# Changing an antibody Fv against a Lachnospiraceae helix-turn-helix protein

The binder covered a largely polar surface on a helix-turn-helix protein from a Lachnospiraceae bacterium, running from a helix near the N-terminus to the C-terminal tail. All structures and binding changes described here were computed, not observed experimentally.

Target: MENITSNLRNVRTEKNISQLELSAKTGISVRCIKYYEALTRIPSLLNAYKLSETLETPITELFPYSDKTT

Starting Fv: VH: QVQLVQSGAEVKKPGASVKVSCKASGYTFTRYDMSWVRQAPGQGLEWMGVIYPSGSTAYAQKLQGRVTMTTDTSTSTAYMELRSLRSDDTAVYYCARRDGGIMDVWGQGTTVTVSS VL: DIQMTQSPSSLSASVGDRVTITCRASEDIQNYLSWYQQKPGKAPKLLIYAADKLETGVPSRFSGSGSGTDFTLTISSLQPEDFATYYCQQNHNKRTFGQGTKLEIK

Structure prediction before any mutation:
């Protein structure tokens, strides 16, 4: 995949939501949330929607496509 | 070229409001967050908040209730309004684009002076 | 809030010197640490992100290291254009800048 970046940790912390709280609200494990924040694993489409709904933030803001390839 | 150009210097009295603009060019405006950072004279940098492409915001606790950040996607312009100004709001105000959580492109700064 | 403490507050150095600036976080911030350079009257410029990754266009004499709570910015051979103030910034939980380190010519 070309450059997708992760804004998940920024959005979550800026909205004052802990990893544990996000896990509880989305049903996604804290371990997976850590992977998604570090982008060592890309979330499934379903998990991306759950994150988006819980954080009230579009998927494209949580995992933006970077223009920095040039 | 990627560029952020801010509005000109402002002089305000205590209690007034100021609205600083930040016009973006050279990139897809709706793909990036915009942060605002200020720097009081002789002091370090202080993060003020962020506005996301959707229009949602998150503000520094210290400024909650006094700051409003907005965008106009049709003109690729971000705005920061600070109300109920005090003398300790005197600072240079910067907009900065975020890419992957990193502020990689900064505006030139807008000096706001609050004096009676 | 996570406090970021830089050392030293200022230093004097000569062209060609190796310079090291440190930054300490009040809690573990993993590698969520950036370094910025700011010249008088100018906006800050990103040098290093994710503790050790060099931003595009930044000279290779700049390097970053560290993780957890202790971080270092190194300039391997100081150039005239490197005299500036340097700031670290954490983005592990919101954003906090260090107080800055002023690097002067001498």
């Amino acid at each position: 995949m070309e450059n997708i970046t992760s804004n998940l940790r920024n959005v979550r912390t800026e909205k004052n939501i802990s990893q544990l709280e996000l896990s509880a609200k989305t049903g996604i494990s804290v371990r997976c949330i850590k992977y998604y924040e570090a982008l060592t694993r890309i979330p499934s489409l379903l998990n991306a929607y759950k994150l988006s709904e819980t954080l009230e933030t579009p998927i494209t803001e949580l995992f933006p496509y970077s223009d920095k390839t040039t | 070229q990627v560029q952020l150009v801010q509005s000109g210097a402002e002089v305000k009295k205590p209690g007034a409001s100021v609205k600083v603009s930040c016009k973006a060019s050279g990139y897809t405006f709706t793909r990036y967050d915009m942060s605002w950072v200020r720097q009081a004279p002789g002091q370090g940098l202080e993060w003020m908040g962020v506005i996301y492409p959707s229009g949602s915001t998150a503000y520094a606790q210290k400024l909650q209730g006094r700051v409003t950040m907005t965008t106009d996607t049709s003109t690729s312009t971000a705005y920061m309004e600070l109300r109920s100004l005090r003398s300790d709001d005197t600072a240079v105000y910067y907009c900065a684009r975020r890419d992957g959580g990193i502020m990689d492109v900064w505006g030139q700064g807008t000096t706001v002076t609050v004096s009676s | 809030d996570i406090q970021m403490t830089q050392s030293p507050s200022s230093l004097s150095a000569s062209v060609g010197d190796r310079v090291t600036i440190t930054c300490r976080a009040s809690e573990d911030i993993q590698n969520y640490l950036s370094w910025y350079q700011q010249k008088p009257g100018k906006a800050p410029k990103l040098l290093i992100y994710a503790a050790d990754k060099l931003e595009t266009g930044v000279p290779s004499r700049f390097s970053g290291s560290g993780s957890g709570t202790d971080f270092t910015l190194t300039i391997s051979s100081l150039q005239p254009e490197d005299f500036a103030t340097y700031y670290c910034q954490q983005n592990h939980n919101k954003r906090t800048f260090g107080q800055g380190t002023k690097l002067e010519i001498k």

Numbering is sequential along each chain. Every mutant was made from the best design so far, called the parent.

## Heavy-chain Asp33→Ala + Ser56→Arg + Gly100→Pro + light-chain Asn93→Thr

The prediction for this mutant was worse binding, and the parent stayed. Heavy-chain Asp33 had hydrogen-bonded to target Asn7, which an alanine side chain cannot do, and Arg56 put positive charge near target Lys15. Either may have hurt, but no reliable complex was modelled.

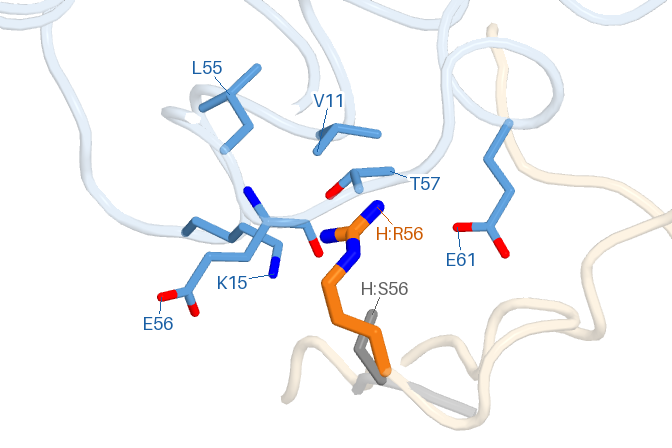
Heavy-chain Ser56→Arg overlaid on the parent's pose near target Lys15 and Glu56, with the old side chain gray, the new one orange and target residues blue. These views use one predicted model apiece and draw its polar contacts as dashes; only those that persist from model to model count as bonds in the text.

## Light-chain His92→Tyr

Changing His92 to tyrosine enhanced predicted binding, giving a new parent. Both residues lay against target Arg9 and hydrogen-bonded to it through backbone and side chain, while light-chain Asn93 lost its packing on target Thr13. The contacts did not explain the gain, although tyrosine's larger ring may suit arginine's flat, charged end.

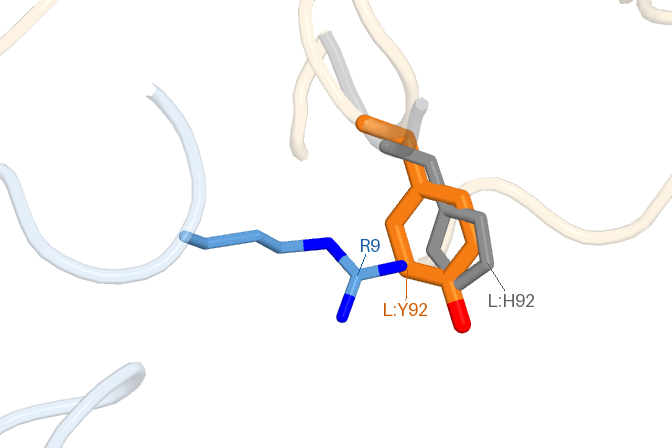
Light-chain His92→Tyr beside target Arg9.

## Heavy-chain Tyr52→Arg + Ser54→Lys + Gly101→Asp + light-chain Tyr32→Gly

This mutant was expected to bind far less avidly than the parent and was discarded. Heavy-chain Tyr52 had rested on target Val11 and hydrogen-bonded to Glu14, while heavy-chain Ser54 bonded to target Glu61. Positive charges might seem suited to those glutamates, yet the combination could not be placed with confidence.

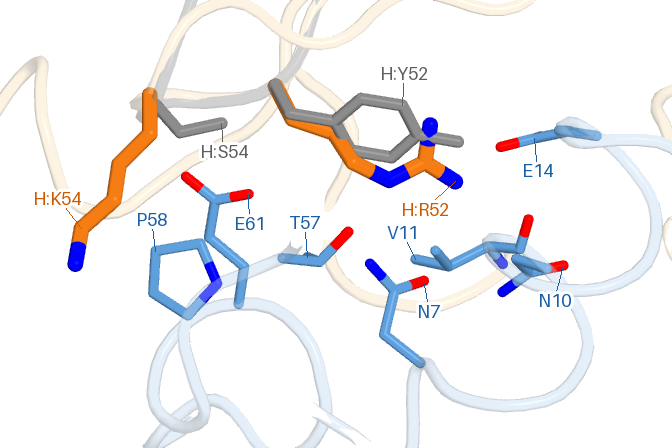
Heavy-chain Tyr52→Arg + Ser54→Lys overlaid on the parent's pose near target Val11, Glu14 and Glu61.

## Light-chain Tyr32→Phe

The likely result of Tyr32→Phe was worse binding, so it was not kept. The ring still leaned on target Arg9 without its hydroxyl, and light-chain Asn93 regained target Thr13. These contacts offered no explanation for the decline.

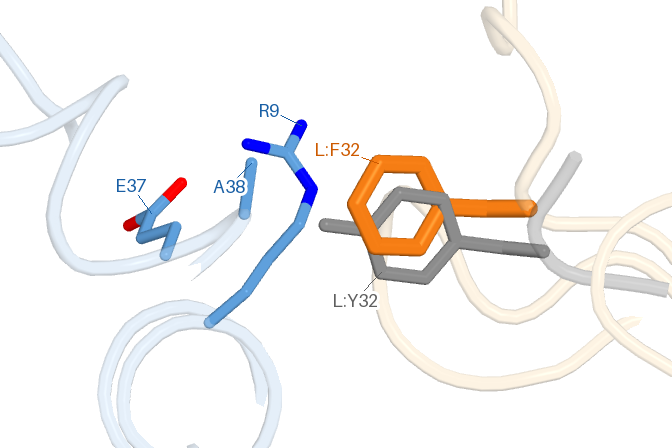
Light-chain Tyr32→Phe near target Arg9, Glu37 and Ala38.

## Heavy-chain Arg31→Glu + Tyr52→Trp + Ser54→Tyr

These changes greatly impaired predicted binding and were dropped. Heavy-chain Arg31 had only grazed the target, whereas Tyr52 and Ser54 bonded to its glutamates. Enlarging both may have crowded CDR-H2, though no dependable structure emerged to show it.

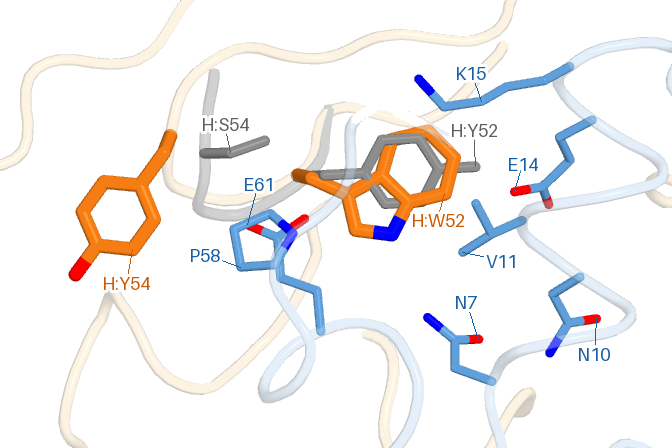
Heavy-chain Tyr52→Trp + Ser54→Tyr overlaid on the parent's pose near target Glu14, Pro58 and Glu61.

## Light-chain Asn91→Ser

The Asn91→Ser mutant was predicted to bind less avidly, and the parent stood. Asparagine had hydrogen-bonded to target Asn10, which the shorter serine scarcely reached. Salt bridges from heavy-chain Asp104 and light-chain Glu55 to target Lys68 also disappeared.

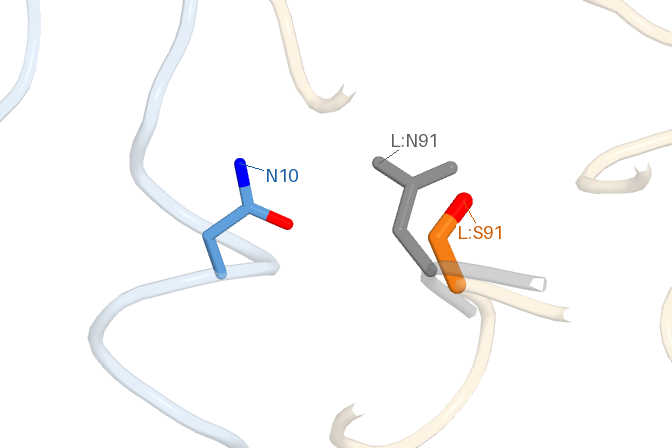
Light-chain Asn91→Ser beside target Asn10.

## Heavy-chain Asp33→Ser + Pro53→Met + Ser54→Gly + Gly101→Pro

The computed outcome was better binding, and this mutant became the parent. Heavy-chain position 33 switched its hydrogen bond from target Asn7 to Glu61, a partner that aspartate would tend to repel. Heavy-chain Met53 spread across target Pro58 and Glu61 and bonded to the latter through its backbone, taking over contacts that Gly54 gave up. Pro101 only brushed the target.

Nearby, heavy-chain Tyr52 gained packing on target Lys15 and Glu61, and heavy-chain Ser56 bonded to that lysine. Heavy-chain Asp104 lost its salt bridge, and light-chain Lys94 its packing on target Thr13 and Glu14. No single change could be credited.

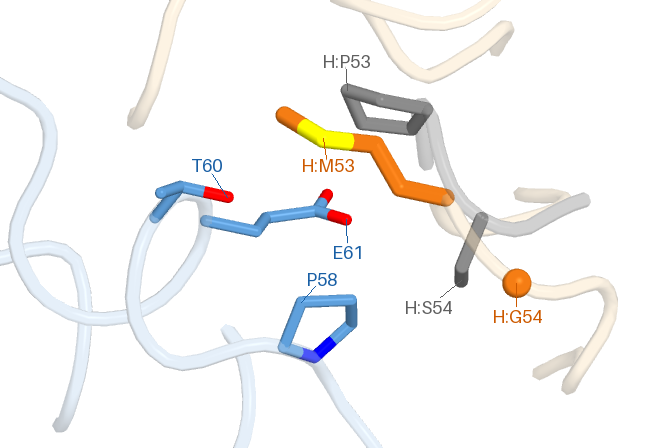
Heavy-chain Pro53→Met + Ser54→Gly near target Pro58, Thr60 and Glu61.

## Heavy-chain Arg98→Tyr + Pro101→Ser + light-chain Tyr92→Arg + Arg95→Ile

A severe loss of binding was predicted, and the mutant was rejected. Its placement was uncertain, but it removed the arginines that formed salt bridges with target Glu14. Light-chain Arg92 also brought a like charge toward target Arg9.

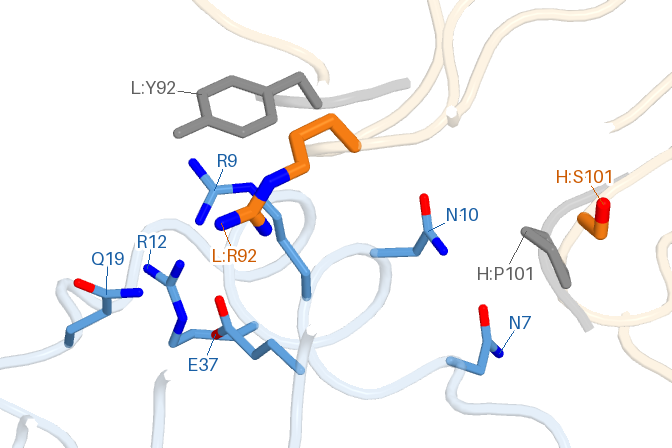
Light-chain Tyr92→Arg + heavy-chain Pro101→Ser overlaid on the parent's pose near target Arg9 and Asn10.

## Heavy-chain Ser33→Arg + Pro101→Tyr + light-chain Tyr32→His

This mutant was likely to bind far less well than the parent, which remained. Heavy-chain Ser33 had already reached target Glu61, and light-chain Tyr32 had been bonding to the backbone of target Glu37. The bulky heavy-chain replacements may have lacked room, but no trustworthy complex was obtained.

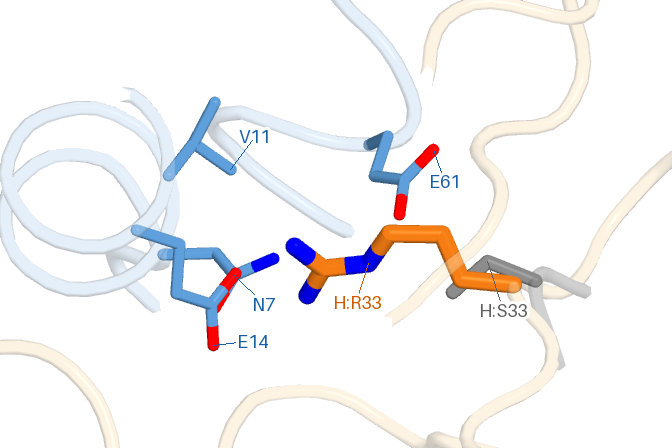
Heavy-chain Ser33→Arg overlaid on the parent's pose near target Asn7, Glu14 and Glu61.

## Heavy-chain Arg31→Tyr + Ser33→Asn + light-chain Lys94→Glu

The prediction was much worse binding, so these changes were set aside. They altered heavy-chain Ser33, a partner of target Glu61, and reversed the charge of light-chain Lys94, which had bonded to target Thr13 and Asn16. The model could not settle on an arrangement, leaving the cause open.

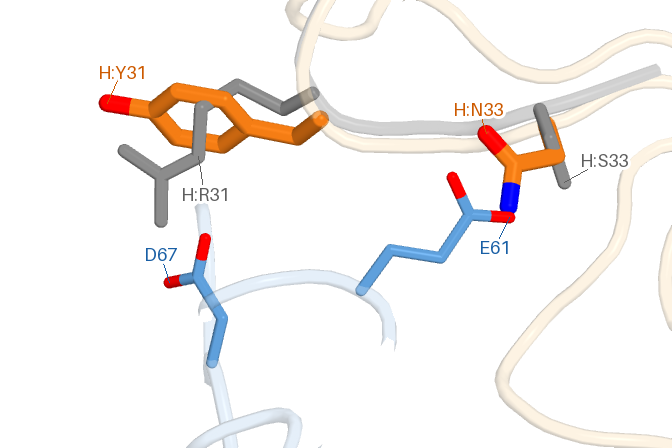
Heavy-chain Ser33→Asn + Arg31→Tyr overlaid on the parent's pose near target Glu61 and Asp67.

## Heavy-chain Arg31→Lys + Tyr32→Phe + Tyr52→Glu + light-chain Arg95→Ser

Predicted binding fell sharply, and the parent was retained. Heavy-chain positions 31 and 32 had no stable hold on the target. A likelier culprit, though the complex was unresolved, was heavy-chain Glu52, which replaced a ring with negative charge near target Glu14 and Glu61 just as light-chain Arg95 was removed.

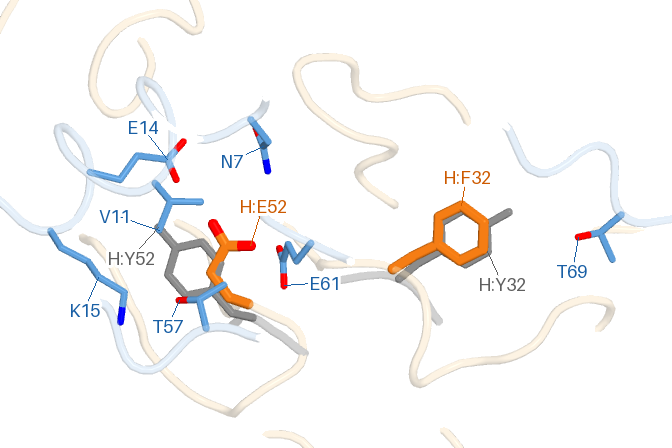
Heavy-chain Tyr52→Glu + Tyr32→Phe overlaid on the parent's pose near target Val11, Glu14 and Glu61.

## Heavy-chain Tyr52→Ile + Gly100→Gln + light-chain Tyr32→Ser

This mutant was expected to bind far less avidly and went no further. Heavy-chain Ile52 offered hydrophobic surface but no hydroxyl for target Glu14, and light-chain Ser32 lacked the ring that had met target Arg9. Without a credible structure, their effects could not be assessed.

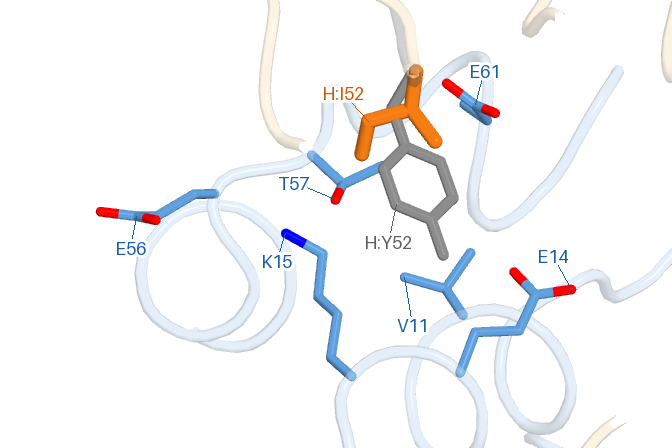
Heavy-chain Tyr52→Ile overlaid on the parent's pose near target Val11, Glu14 and Lys15.

## Light-chain Tyr32→Ile + Asn91→Ser + Arg95→Asn

The likely result was better binding, and this mutant replaced the parent. Light-chain Ile32 let go of target Arg9 and Glu37, Ser91 hardly reached target Asn10, and Asn95 held target Glu14 by a hydrogen bond instead of a salt bridge. However, heavy-chain Arg98 now bonded to target Asn10, heavy-chain Pro101 settled against it, and light-chain Lys94 again packed on target Thr13.

Smaller light-chain residues may have let CDR-H3 sit closer. Asn91→Ser had been unfavorable alone in an earlier parent, so its effect may depend on its neighbors, or the other changes outweighed it.

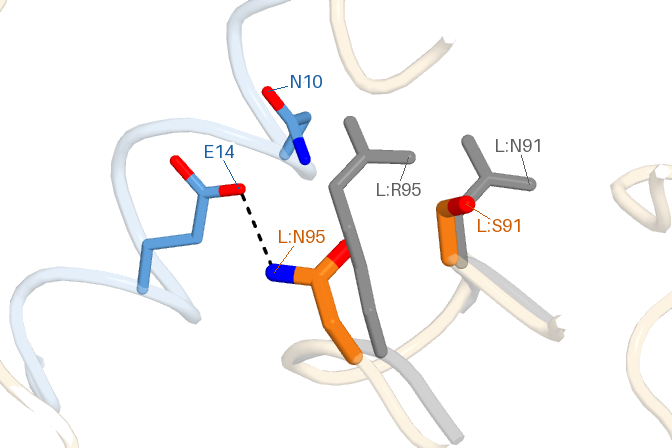
Light-chain Arg95→Asn + Asn91→Ser near target Asn10 and Glu14.

## Heavy-chain Gly54→Ala

Changing Gly54 to alanine had no net effect on predicted binding, and glycine stayed. Alanine packed against target Pro58, but heavy-chain Met53 lost that contact and heavy-chain Tyr52 lost target Thr57. The added methyl apparently just redistributed the packing.

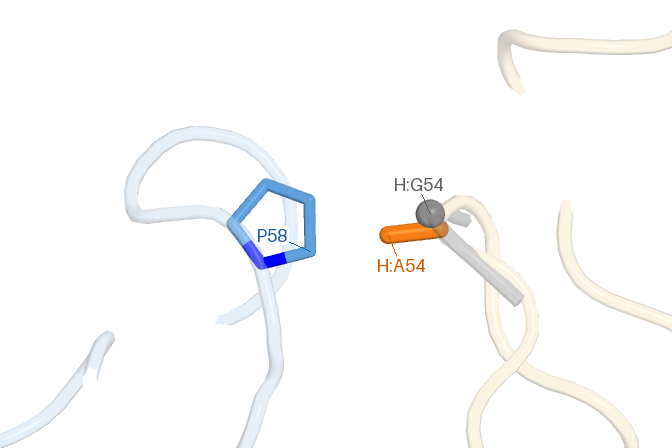
Heavy-chain Gly54→Ala beside target Pro58.

## Heavy-chain Met53→Gln + Pro101→Gly + light-chain Tyr92→His + Asn95→Tyr

This mutant was predicted to bind far less avidly and was discarded. It undid the favorable light-chain His92→Tyr change, put a polar heavy-chain residue by target Pro58, and removed the proline resting on target Asn10. Its position on the target was too uncertain to apportion blame.

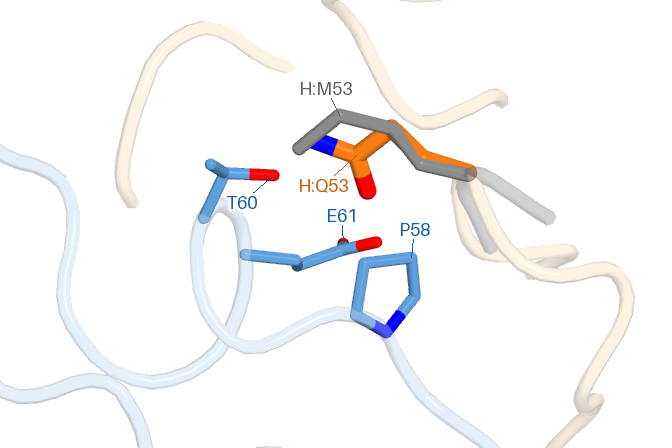
Heavy-chain Met53→Gln overlaid on the parent's pose near target Pro58, Thr60 and Glu61.

## Heavy-chain Pro101→Met

The computed result of Pro101→Met was worse binding, so proline remained. Methionine still lay against target Asn10, but heavy-chain Arg98 lost its hydrogen bond to that residue. In this parent, the compact, rigid proline may have held CDR-H3 in a suitable shape.

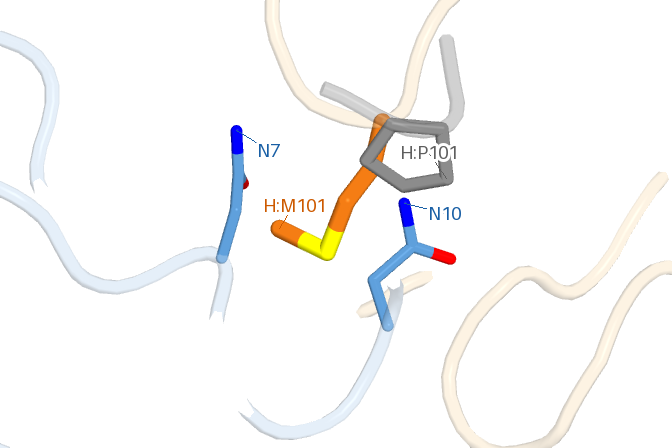
Heavy-chain Pro101→Met near target Asn7 and Asn10.

## Heavy-chain Tyr52→Lys + light-chain Lys94→Thr + Asn95→Glu

These changes severely impaired predicted binding and were not adopted. They removed the heavy-chain ring spanning target Val11, Lys15, Thr57 and Glu61, and made a light-chain partner of target Glu14 negatively charged. Lost packing and repulsion were plausible causes, though no reliable complex was found.

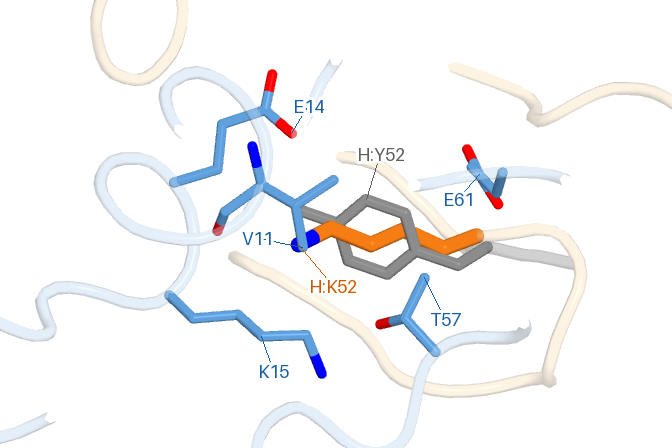
Heavy-chain Tyr52→Lys overlaid on the parent's pose near target Val11, Glu14, Lys15 and Glu61.

## The final design

The best design carried heavy-chain Asp33→Ser + Pro53→Met + Ser54→Gly + Gly101→Pro and light-chain Tyr32→Ile + Asn91→Ser + His92→Tyr + Arg95→Asn. It was predicted to bind far better than the starting Fv, with a confidently modelled interface.

Final Fv: VH: QVQLVQSGAEVKKPGASVKVSCKASGYTFTRYSMSWVRQAPGQGLEWMGVIYMGGSTAYAQKLQGRVTMTTDTSTSTAYMELRSLRSDDTAVYYCARRDGPIMDVWGQGTTVTVSS VL: DIQMTQSPSSLSASVGDRVTITCRASEDIQNILSWYQQKPGKAPKLLIYAADKLETGVPSRFSGSGSGTDFTLTISSLQPEDFATYYCQQSYNKNTFGQGTKLEIK

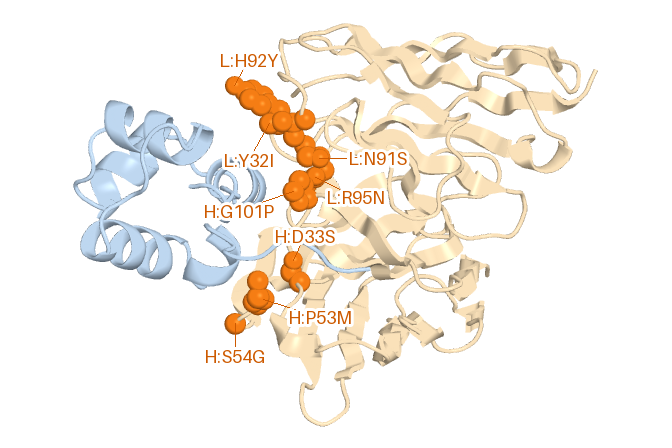
The final complex, with the target pale blue, the binder pale orange and side chains that differ from the start as orange spheres.

## What this target wants from a binder

The predictions favored hydrogen-bond donors around target Glu14: heavy-chain Tyr52 and Arg98 and light-chain Asn95, supported by packing from heavy-chain Trp47 and Ala58. At target Pro58 and Glu61, they favored a small hydroxyl at heavy-chain 33, a flexible nonpolar methionine at 53 and glycine or alanine at 54. Heavy-chain Ser56 supplied another hydroxyl for target Lys15 and the Glu56 backbone.

Elsewhere along the target's N-terminal helix, Arg9 preferred tyrosine to histidine at light-chain 92, and Asn10 preferred proline to methionine at heavy-chain 101. Light-chain Asn93 and Lys94 covered target Thr13, with the lysine also bonding to Asn16.

The predictions argued against replacing heavy-chain Tyr52, adding bulk at heavy-chain 33 or 54, and putting acidic residues near target Glu14. These warnings remained tentative, because each came from mutants with several changes.